# Side-chain changes in a nanobody against an Alistipes hydrolase

The target is an MBL fold metallo-hydrolase from Alistipes.

Target sequence: MKLHVISSSSAGNCYVLESEASALVIECGASPETMFARTGIDARKFVGAVVTHEHGDHAAHIGKYADRAIDVYASRGTLAACHIDKAYRAHALRPMQSVTVGDFVVRAFDVKHDAAEPFGYIIEHEECGKVLFATDTHFIRYNFKSLRLNHILIEANYSQEELDDNIARGAMNPAQAARVRTSHLSIDAACDMVKANETAELSTVVLLHLSNANSLADAFAAQMRKTARFARVFVADKGLIVELNKSEI

Starting nanobody, numbered sequentially along the chain: QVQLQESGGGLVQPGGSLRLSCAASGLTDDIYLMGWFRQAPGKEREFVAMIYLSSGTADYADSVKGRFTISRDNGKNTVYLQMDSLKPEDTAVYYCAANDGLAFVPIDTSEGYSWGQGTQVTVSS

Backbone model:
Amino acid sequence: MKLHVISSSSAGNCYVLESEASALVIECGASPETMFARTGIDARKFVGAVVTHEHGDHAAHIGKYADRAIDVYASRGTLAACHIDKAYRAHALRPMQSVTVGDFVVRAFDVKHDAAEPFGYIIEHEECGKVLFATDTHFIRYNFKSLRLNHILIEANYSQEELDDNIARGAMNPAQAARVRTSHLSIDAACDMVKANETAELSTVVLLHLSNANSLADAFAAQMRKTARFARVFVADKGLIVELNKSEI
Amino acid sequence: QVQLQESGGGLVQPGGSLRLSCAASGLTDDIYLMGWFRQAPGKEREFVAMIYLSSGTADYADSVKGRFTISRDNGKNTVYLQMDSLKPEDTAVYYCAANDGLAFVPIDTSEGYSWGQGTQVTVSS
């Protein structure tokens, strides 16, 4: 299983899980044209796309994926906010619902974000095991320890230290900083979640959606490596490819 | 096994303040969330507030946001609930909760927690 990072920022989010036989898109924040060009994956391999919420950096191209015969999966609230809820290729999920998407199993769960009905996902495939995908939330309300996750793809948007430094420099006002803290996951909260849900099966952590202004990629990776001592830690950057395989215990 | 002991409940006037404490013993690495639920007579136990013990990141029920503040001590074995601008609707038994480390359940429901005995909060004129 390969994770392709097309983009992971406020300008757009798009990821692809590629197996030998199939591919699943995560987030429609990059166009299908850009995604095809950067991955080189045969268009016939794509079995679907999952989208967390309607904000433009996650869903701006959702309709174009449907037009390219890639079925899209999201909450009913997200599909309605994207004006695609009546489309033949749009599929509404409920919280805690599992669906089969080609050879992937996708389970949605609700998160808190300023959106109509935002989701995170548990994605399962024979080649990689269980993948958590969670972004654009200040707090993850689920305990995943019993699932024995193999890979965690999680937002680490900011640190409180970088926010405080930017306020002190006059680069950010307290109201902007408060909005970041209520809309995004800090590196400290991401580390807490990973530490608490870590088992011997956890082999990969990928940090997503780092803020250009409020993050330090090398420092965040180092902090996560101290927390997730058994897992390899990556920062999602444009063009990153990561092997996601089951660990042997 | 985690043991939770609440304190600080009592009788208070509307608009008053109260501070609850929950002391934990037997915390393990699997326990990373602590918080508060409440139960009024004849109702189901409902979520109030939750905190990550390590980072101090907190979440609140909409009905208490802006009025209640959850915090923890430096030892991270005691959590507090500061309750300001109290209303008669806040009258309930308040339960300290710690996550049950092996359950995949929504953490803002009453499932998947170890519980204290509860402390009564009564808001009455």

All structures and binding outcomes here are computed predictions, not experimental measurements.

## 1. Y32E + S54G

Compared with the starting design, the first reference, Y32E + S54G is predicted to bind more weakly. In CDR1, E32 forms a salt bridge with target K195 but loses the tyrosine's hydrogen bond to the target Y142 backbone. In CDR2, G54 lacks the hydroxyl that bonded to target D192. The new charge pair apparently cannot offset the losses, and the reference stands.

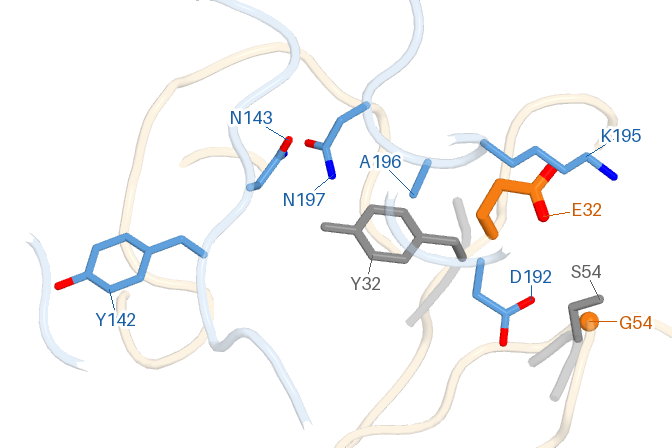
Y32E + S54G near target Y142, D192, K195 and A196, with old side chains gray, new ones orange and target residues blue. Only one of the repeated predictions is pictured each time, with dashes for its possible hydrogen bonds; the text goes by what most predictions agree on, which may be fewer bonds.

## 2. Y32H + D108T

With Y32H + D108T, predicted binding is improved. H32 packs against target K195 and A196. In CDR3, T108 stays against target R141, giving up a salt bridge but removing a negative charge near target D110. Framework residue D62 also pairs with target K112. Relief of repulsion may help, though neither change is isolated. Both enter the reference.

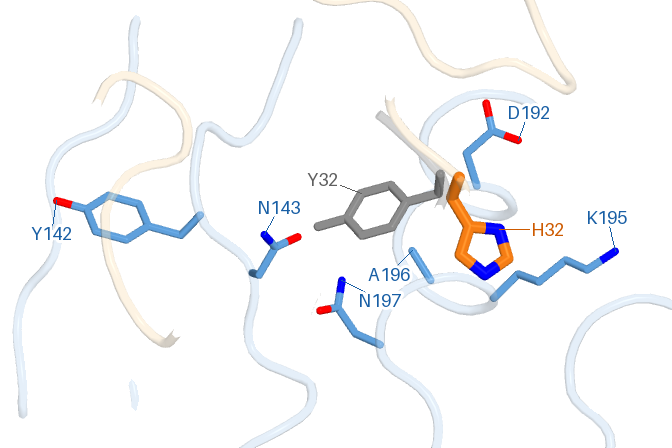
Y32H beside target Y142, K195 and A196.

## 3. H32Y + Y52F

H32Y + Y52F is predicted to be neutral. The restored tyrosine hydrogen-bonds to target N143, while F52 in CDR2 lies against target F139 and D192 just as Y52 does. The hydroxyl at position 52 therefore seems dispensable. The reference is kept.

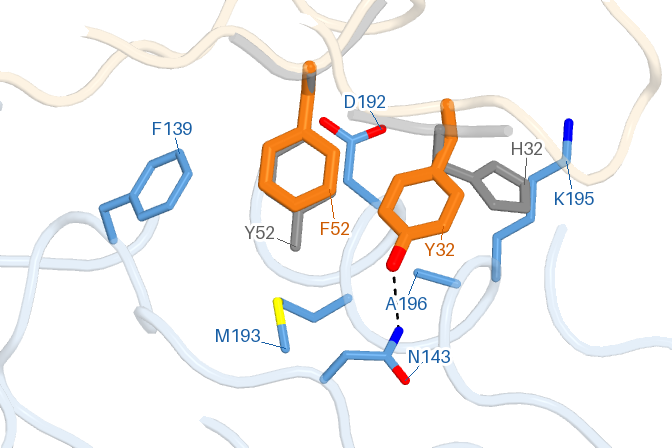
H32Y + Y52F among target F139, N143, D192 and A196.

## 4. S55H + F104L

S55H + F104L is predicted to destabilize the complex severely, and no reliable binding geometry emerges. In the reference, S55 in CDR2 hydrogen-bonds to target D192, and F104 in CDR3 occupies a largely hydrophobic pocket of target M96, R107, I122, F144 and L147. Histidine may crowd the former site, or leucine may underfill the latter.

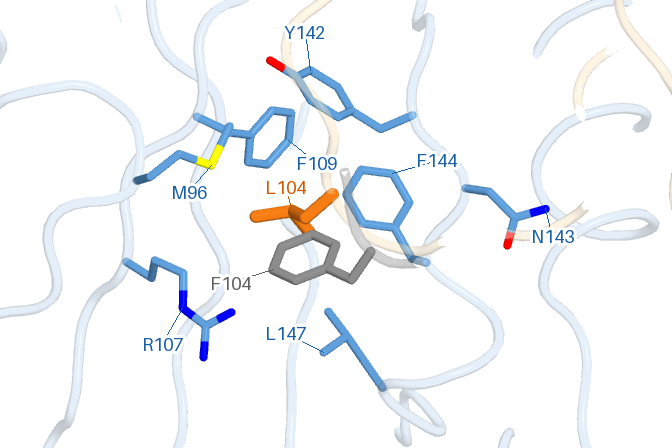
F104L with target M96, R107, F144 and L147.

## 5. F104L + T108Q

F104L + T108Q underperforms in silico by a wide margin. L104 reaches the pocket but no longer packs against target R107 or I122, while Q108 adds a hydrogen bond to target R141. Since both F104L mutants fare badly, loss of the aromatic ring is the likelier cause.

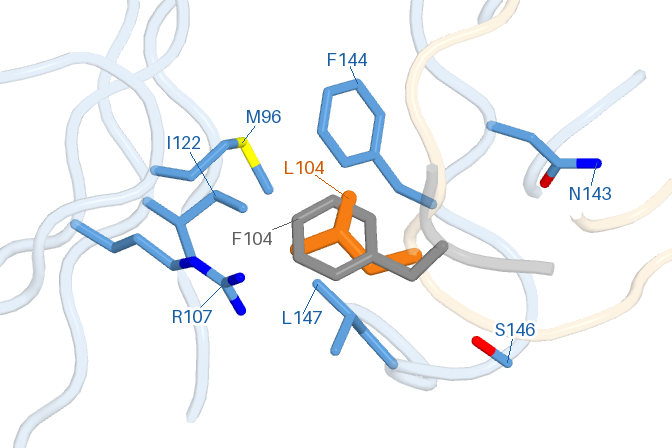
F104L amid target M96, R107, I122 and L147.

## 6. A58D + A103N

After A58D + A103N, predicted binding is unchanged. Position 58 in CDR2 only grazes target H138 and F139, before and after, and position 103 in CDR3 is similarly peripheral to target N143 and S146. Such marginal sites appear to tolerate polar side chains. Neither change is retained.

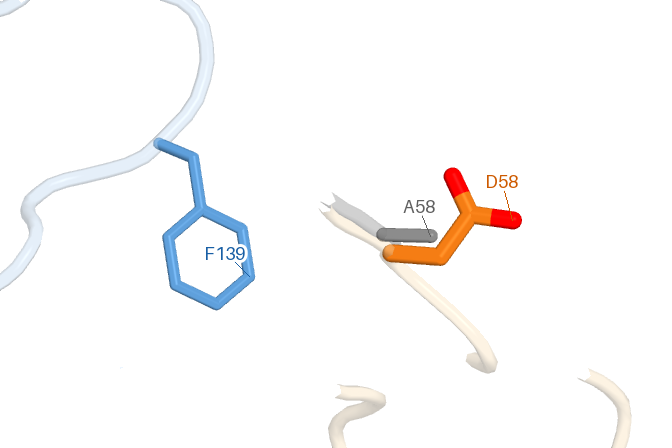
A58D near target F139.

## 7. D59L + I107V

D59L + I107V is predicted to be strongly deleterious, leaving the nanobody without a dependable placement. In the reference, D59 in CDR2 hydrogen-bonds to target H138 and forms a salt bridge with target R141; leucine can do neither. Valine also shortens a CDR3 side chain that rests on target F139, R141 and Y142. Either change could be responsible.

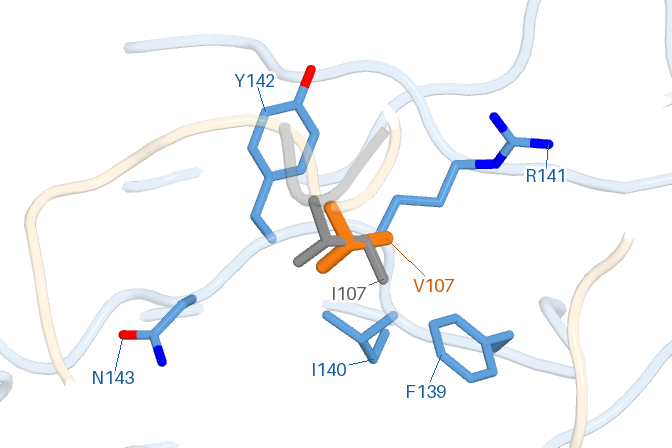
I107V alongside target F139, R141 and Y142.

## 8. I107L + S110P

The I107L + S110P mutant is predicted to bind more tightly. L107 keeps the backbone hydrogen bond with target R141 and the packing against target R141 and Y142, but leaves target F139. Nanobody M50 gains contact with target R141. Position 110 makes no lasting contact as either residue, so proline might act by stiffening CDR3. This mutant becomes the reference.

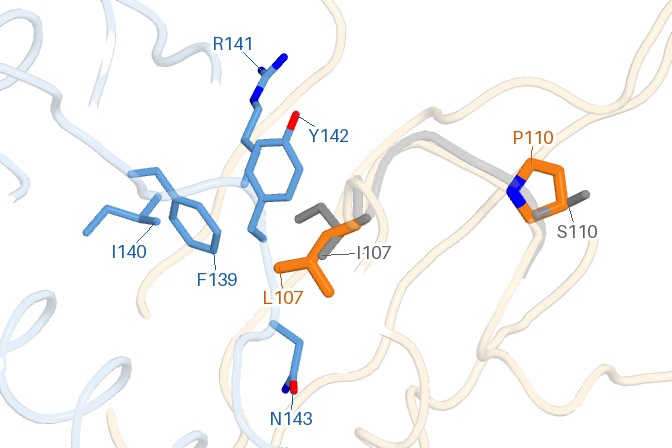
I107L + S110P with target F139, R141 and Y142.

## 9. G101M + L102V

G101M + L102V leaves predicted binding about the same. In CDR3, M101 finds no steady partner where glycine skirted the target's N143–S146 stretch, and V102 trades a glancing contact with target S146 for packing against target K145. Hydrophobic side chains seem to offer little here, and the reference remains.

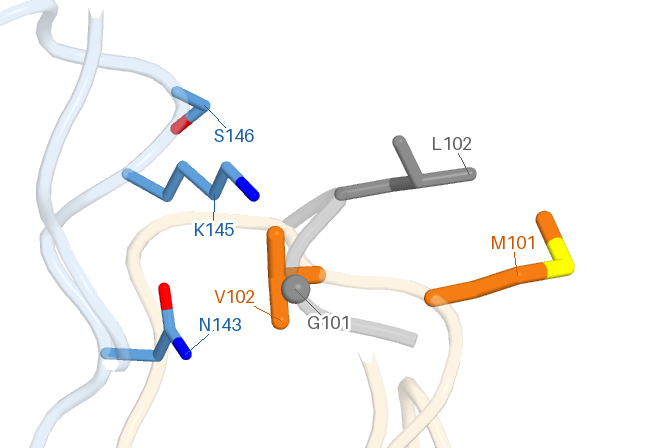
G101M + L102V near target N143, K145 and S146.

## 10. D59Q + F104W

For D59Q + F104W, predicted binding is sharply reduced, and the modelled arrangement is too uncertain to interpret. Glutamine lacks the charge that pairs D59 with target R141, and tryptophan may be too large for the pocket around F104. Their separate costs are unknown.

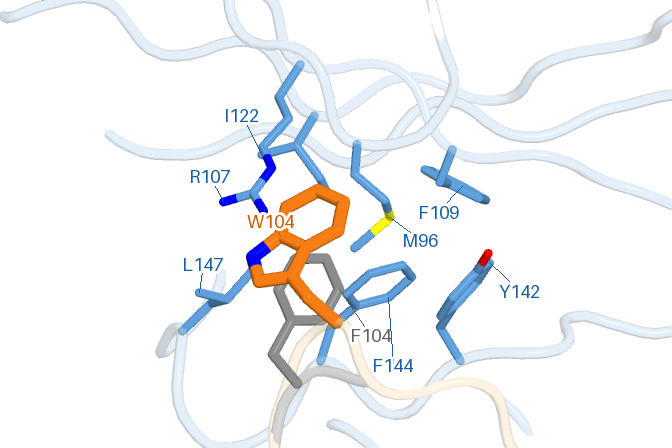
F104W with target M96, R107, I122 and F144.

## 11. T57D + F104Y

T57D + F104Y is predicted to bind far more weakly. In CDR2, T57 packs against target F139 and hydrogen-bonds to target D192. D57 loses both interactions and, although it bonds to the target A189 backbone, brings like charge close to D192. Y104 loses packing against target I122 and Y142, perhaps because its hydroxyl suits the pocket poorly.

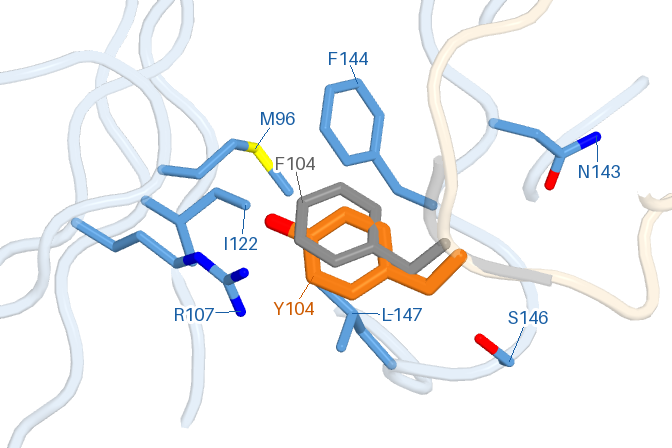
F104Y among target M96, R107, I122 and L147.

## 12. Y52P + G101Y

Y52P + G101Y is predicted to destabilize the complex greatly, with no trustworthy bound structure. Proline removes the ring that lies against target F139 and D192 and may distort CDR2. Tyrosine adds bulk at position 101, although methionine is tolerated there in mutant 9. Position 52 is thus the more likely source of the loss.

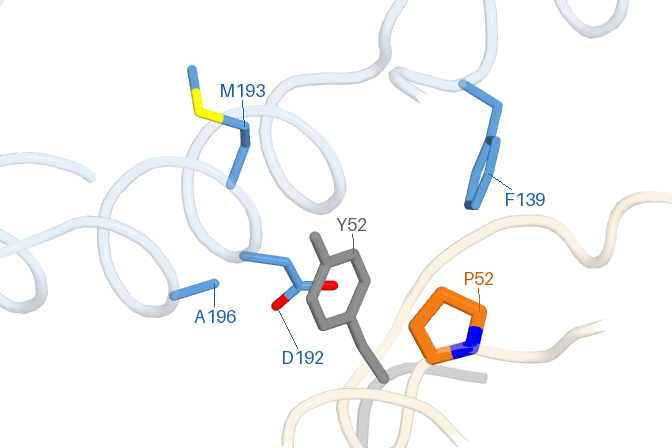
Y52P beside target F139 and D192.

## 13. P106I + L107I

The pair P106I + L107I underperforms in silico. I106 packs against target Y142 as proline does, and I107 regains target F139. However, M50 loses target F139 and R141, and T57 loses its bond to target D192. Replacing proline may loosen CDR3, but the reversal at position 107 could equally matter.

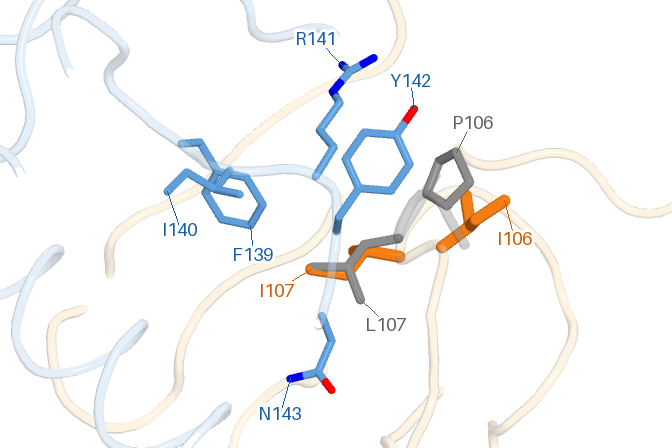
P106I + L107I with target F139, R141 and Y142.

## 14. T57D + G101A

With T57D + G101A, predicted binding is reduced. D57 again sits close to target D192, while A101 only brushes target N143. Repulsion between the aspartates plausibly burdens both T57D mutants. The larger loss in mutant 11 suggests that F104Y carries a cost of its own.

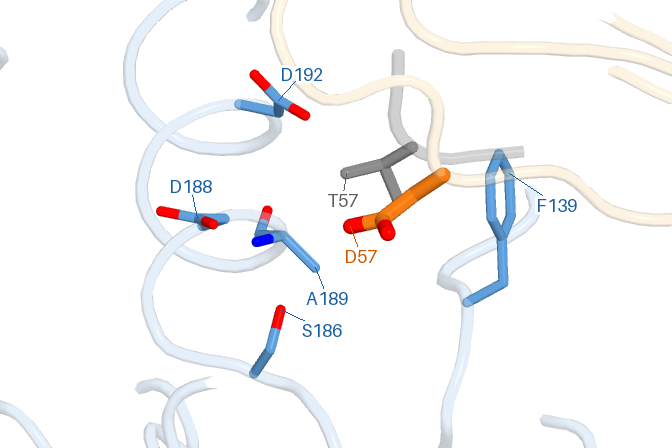
T57D near target F139, A189 and D192.

## 15. D100N + L102S

D100N + L102S is predicted to be beneficial. Neither residue at CDR3 position 100 holds a steady contact. S102 forms backbone hydrogen bonding with target S146, which leucine hardly reached. Nearby, the backbones of G101 and V105 bond to target N143, and that of F104 to target S146. The pair may let CDR3 settle more closely along this loop, and both changes join the reference.

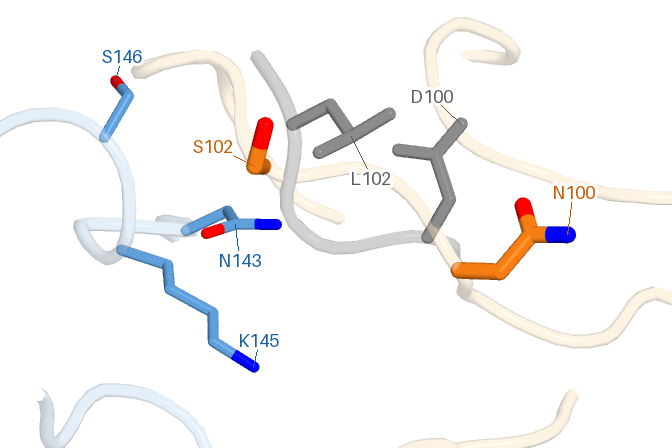
D100N + L102S beside target N143, K145 and S146.

## 16. T57S + S102L

T57S + S102L is predicted to bind more weakly. S57 hydrogen-bonds to target D192 but, lacking threonine's methyl group, loses packing against target F139 and A189. With leucine restored, position 102 loses its bonding to target S146, and G101 and V105 lose theirs to target N143. This supports a role for S102, though T57S may share the cost.

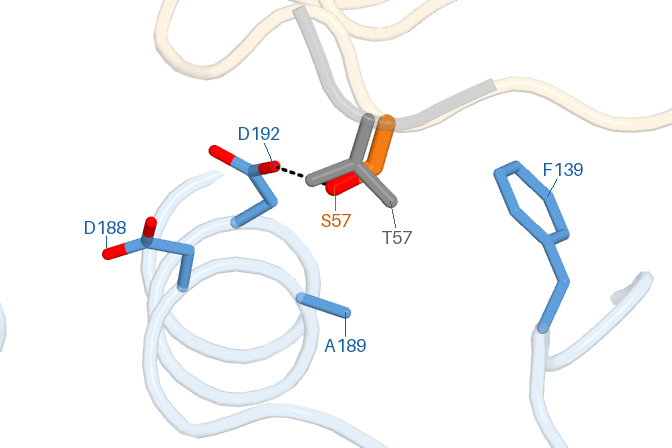
T57S among target F139, A189 and D192.

## 17. F104V + P106R

F104V + P106R is predicted to be deleterious. V104 retains packing against target F144 and L147 but not the rest of the pocket, and the bonds from G101 and S102 disappear. R106 gains a salt bridge with target D110 and a hydrogen bond to target Y142. These may partly compensate, since the loss is milder than in the other position 104 mutants.

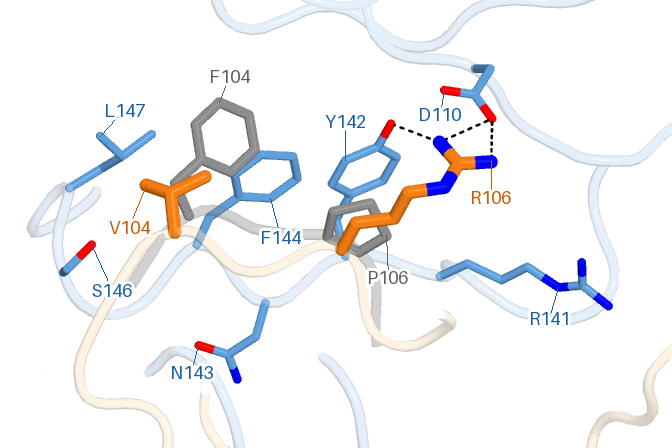
F104V + P106R with target D110, Y142, F144 and L147.

## What the predictions favor

The best design is mutant 15, which carries Y32H, D100N, L102S, I107L, D108T and S110P. It far outperforms the starting nanobody in silico, and its interface is modelled with confidence.

Final sequence: QVQLQESGGGLVQPGGSLRLSCAASGLTDDIHLMGWFRQAPGKEREFVAMIYLSSGTADYADSVKGRFTISRDNGKNTVYLQMDSLKPEDTAVYYCAANNGSAFVPLTTPEGYSWGQGTQVTVSS

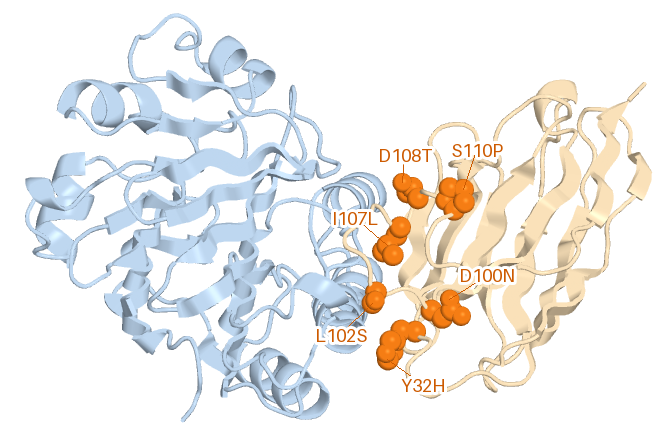
The final complex, with the target pale blue, the nanobody pale orange and side chains that differ from the start as orange spheres.

In CDR3, the predictions favor phenylalanine at position 104, filling the pocket of target M96, R107, I122, F144 and L147. Around it, they favor small, polar S102 for backbone bonding along the target's N143–S146 stretch, P106 and L107 against target Y142, and uncharged T108 against target R141.

In CDR2, they favor an aromatic ring at position 52 and threonine at 57 against target F139, small hydroxyl side chains at 54 and 55 near target D192, and aspartate at 59 for target H138 and R141. In CDR1, histidine or tyrosine suits position 32 beside target A196.

The predictions disfavor resizing F104 or adding a hydroxyl to it, removing the charge of D59, placing proline at 52, and putting aspartate at 57 beside target D192. A new salt bridge does not rescue a mutant that gives up other contacts. Because every mutant carries two changes, these preferences for individual positions remain inferences.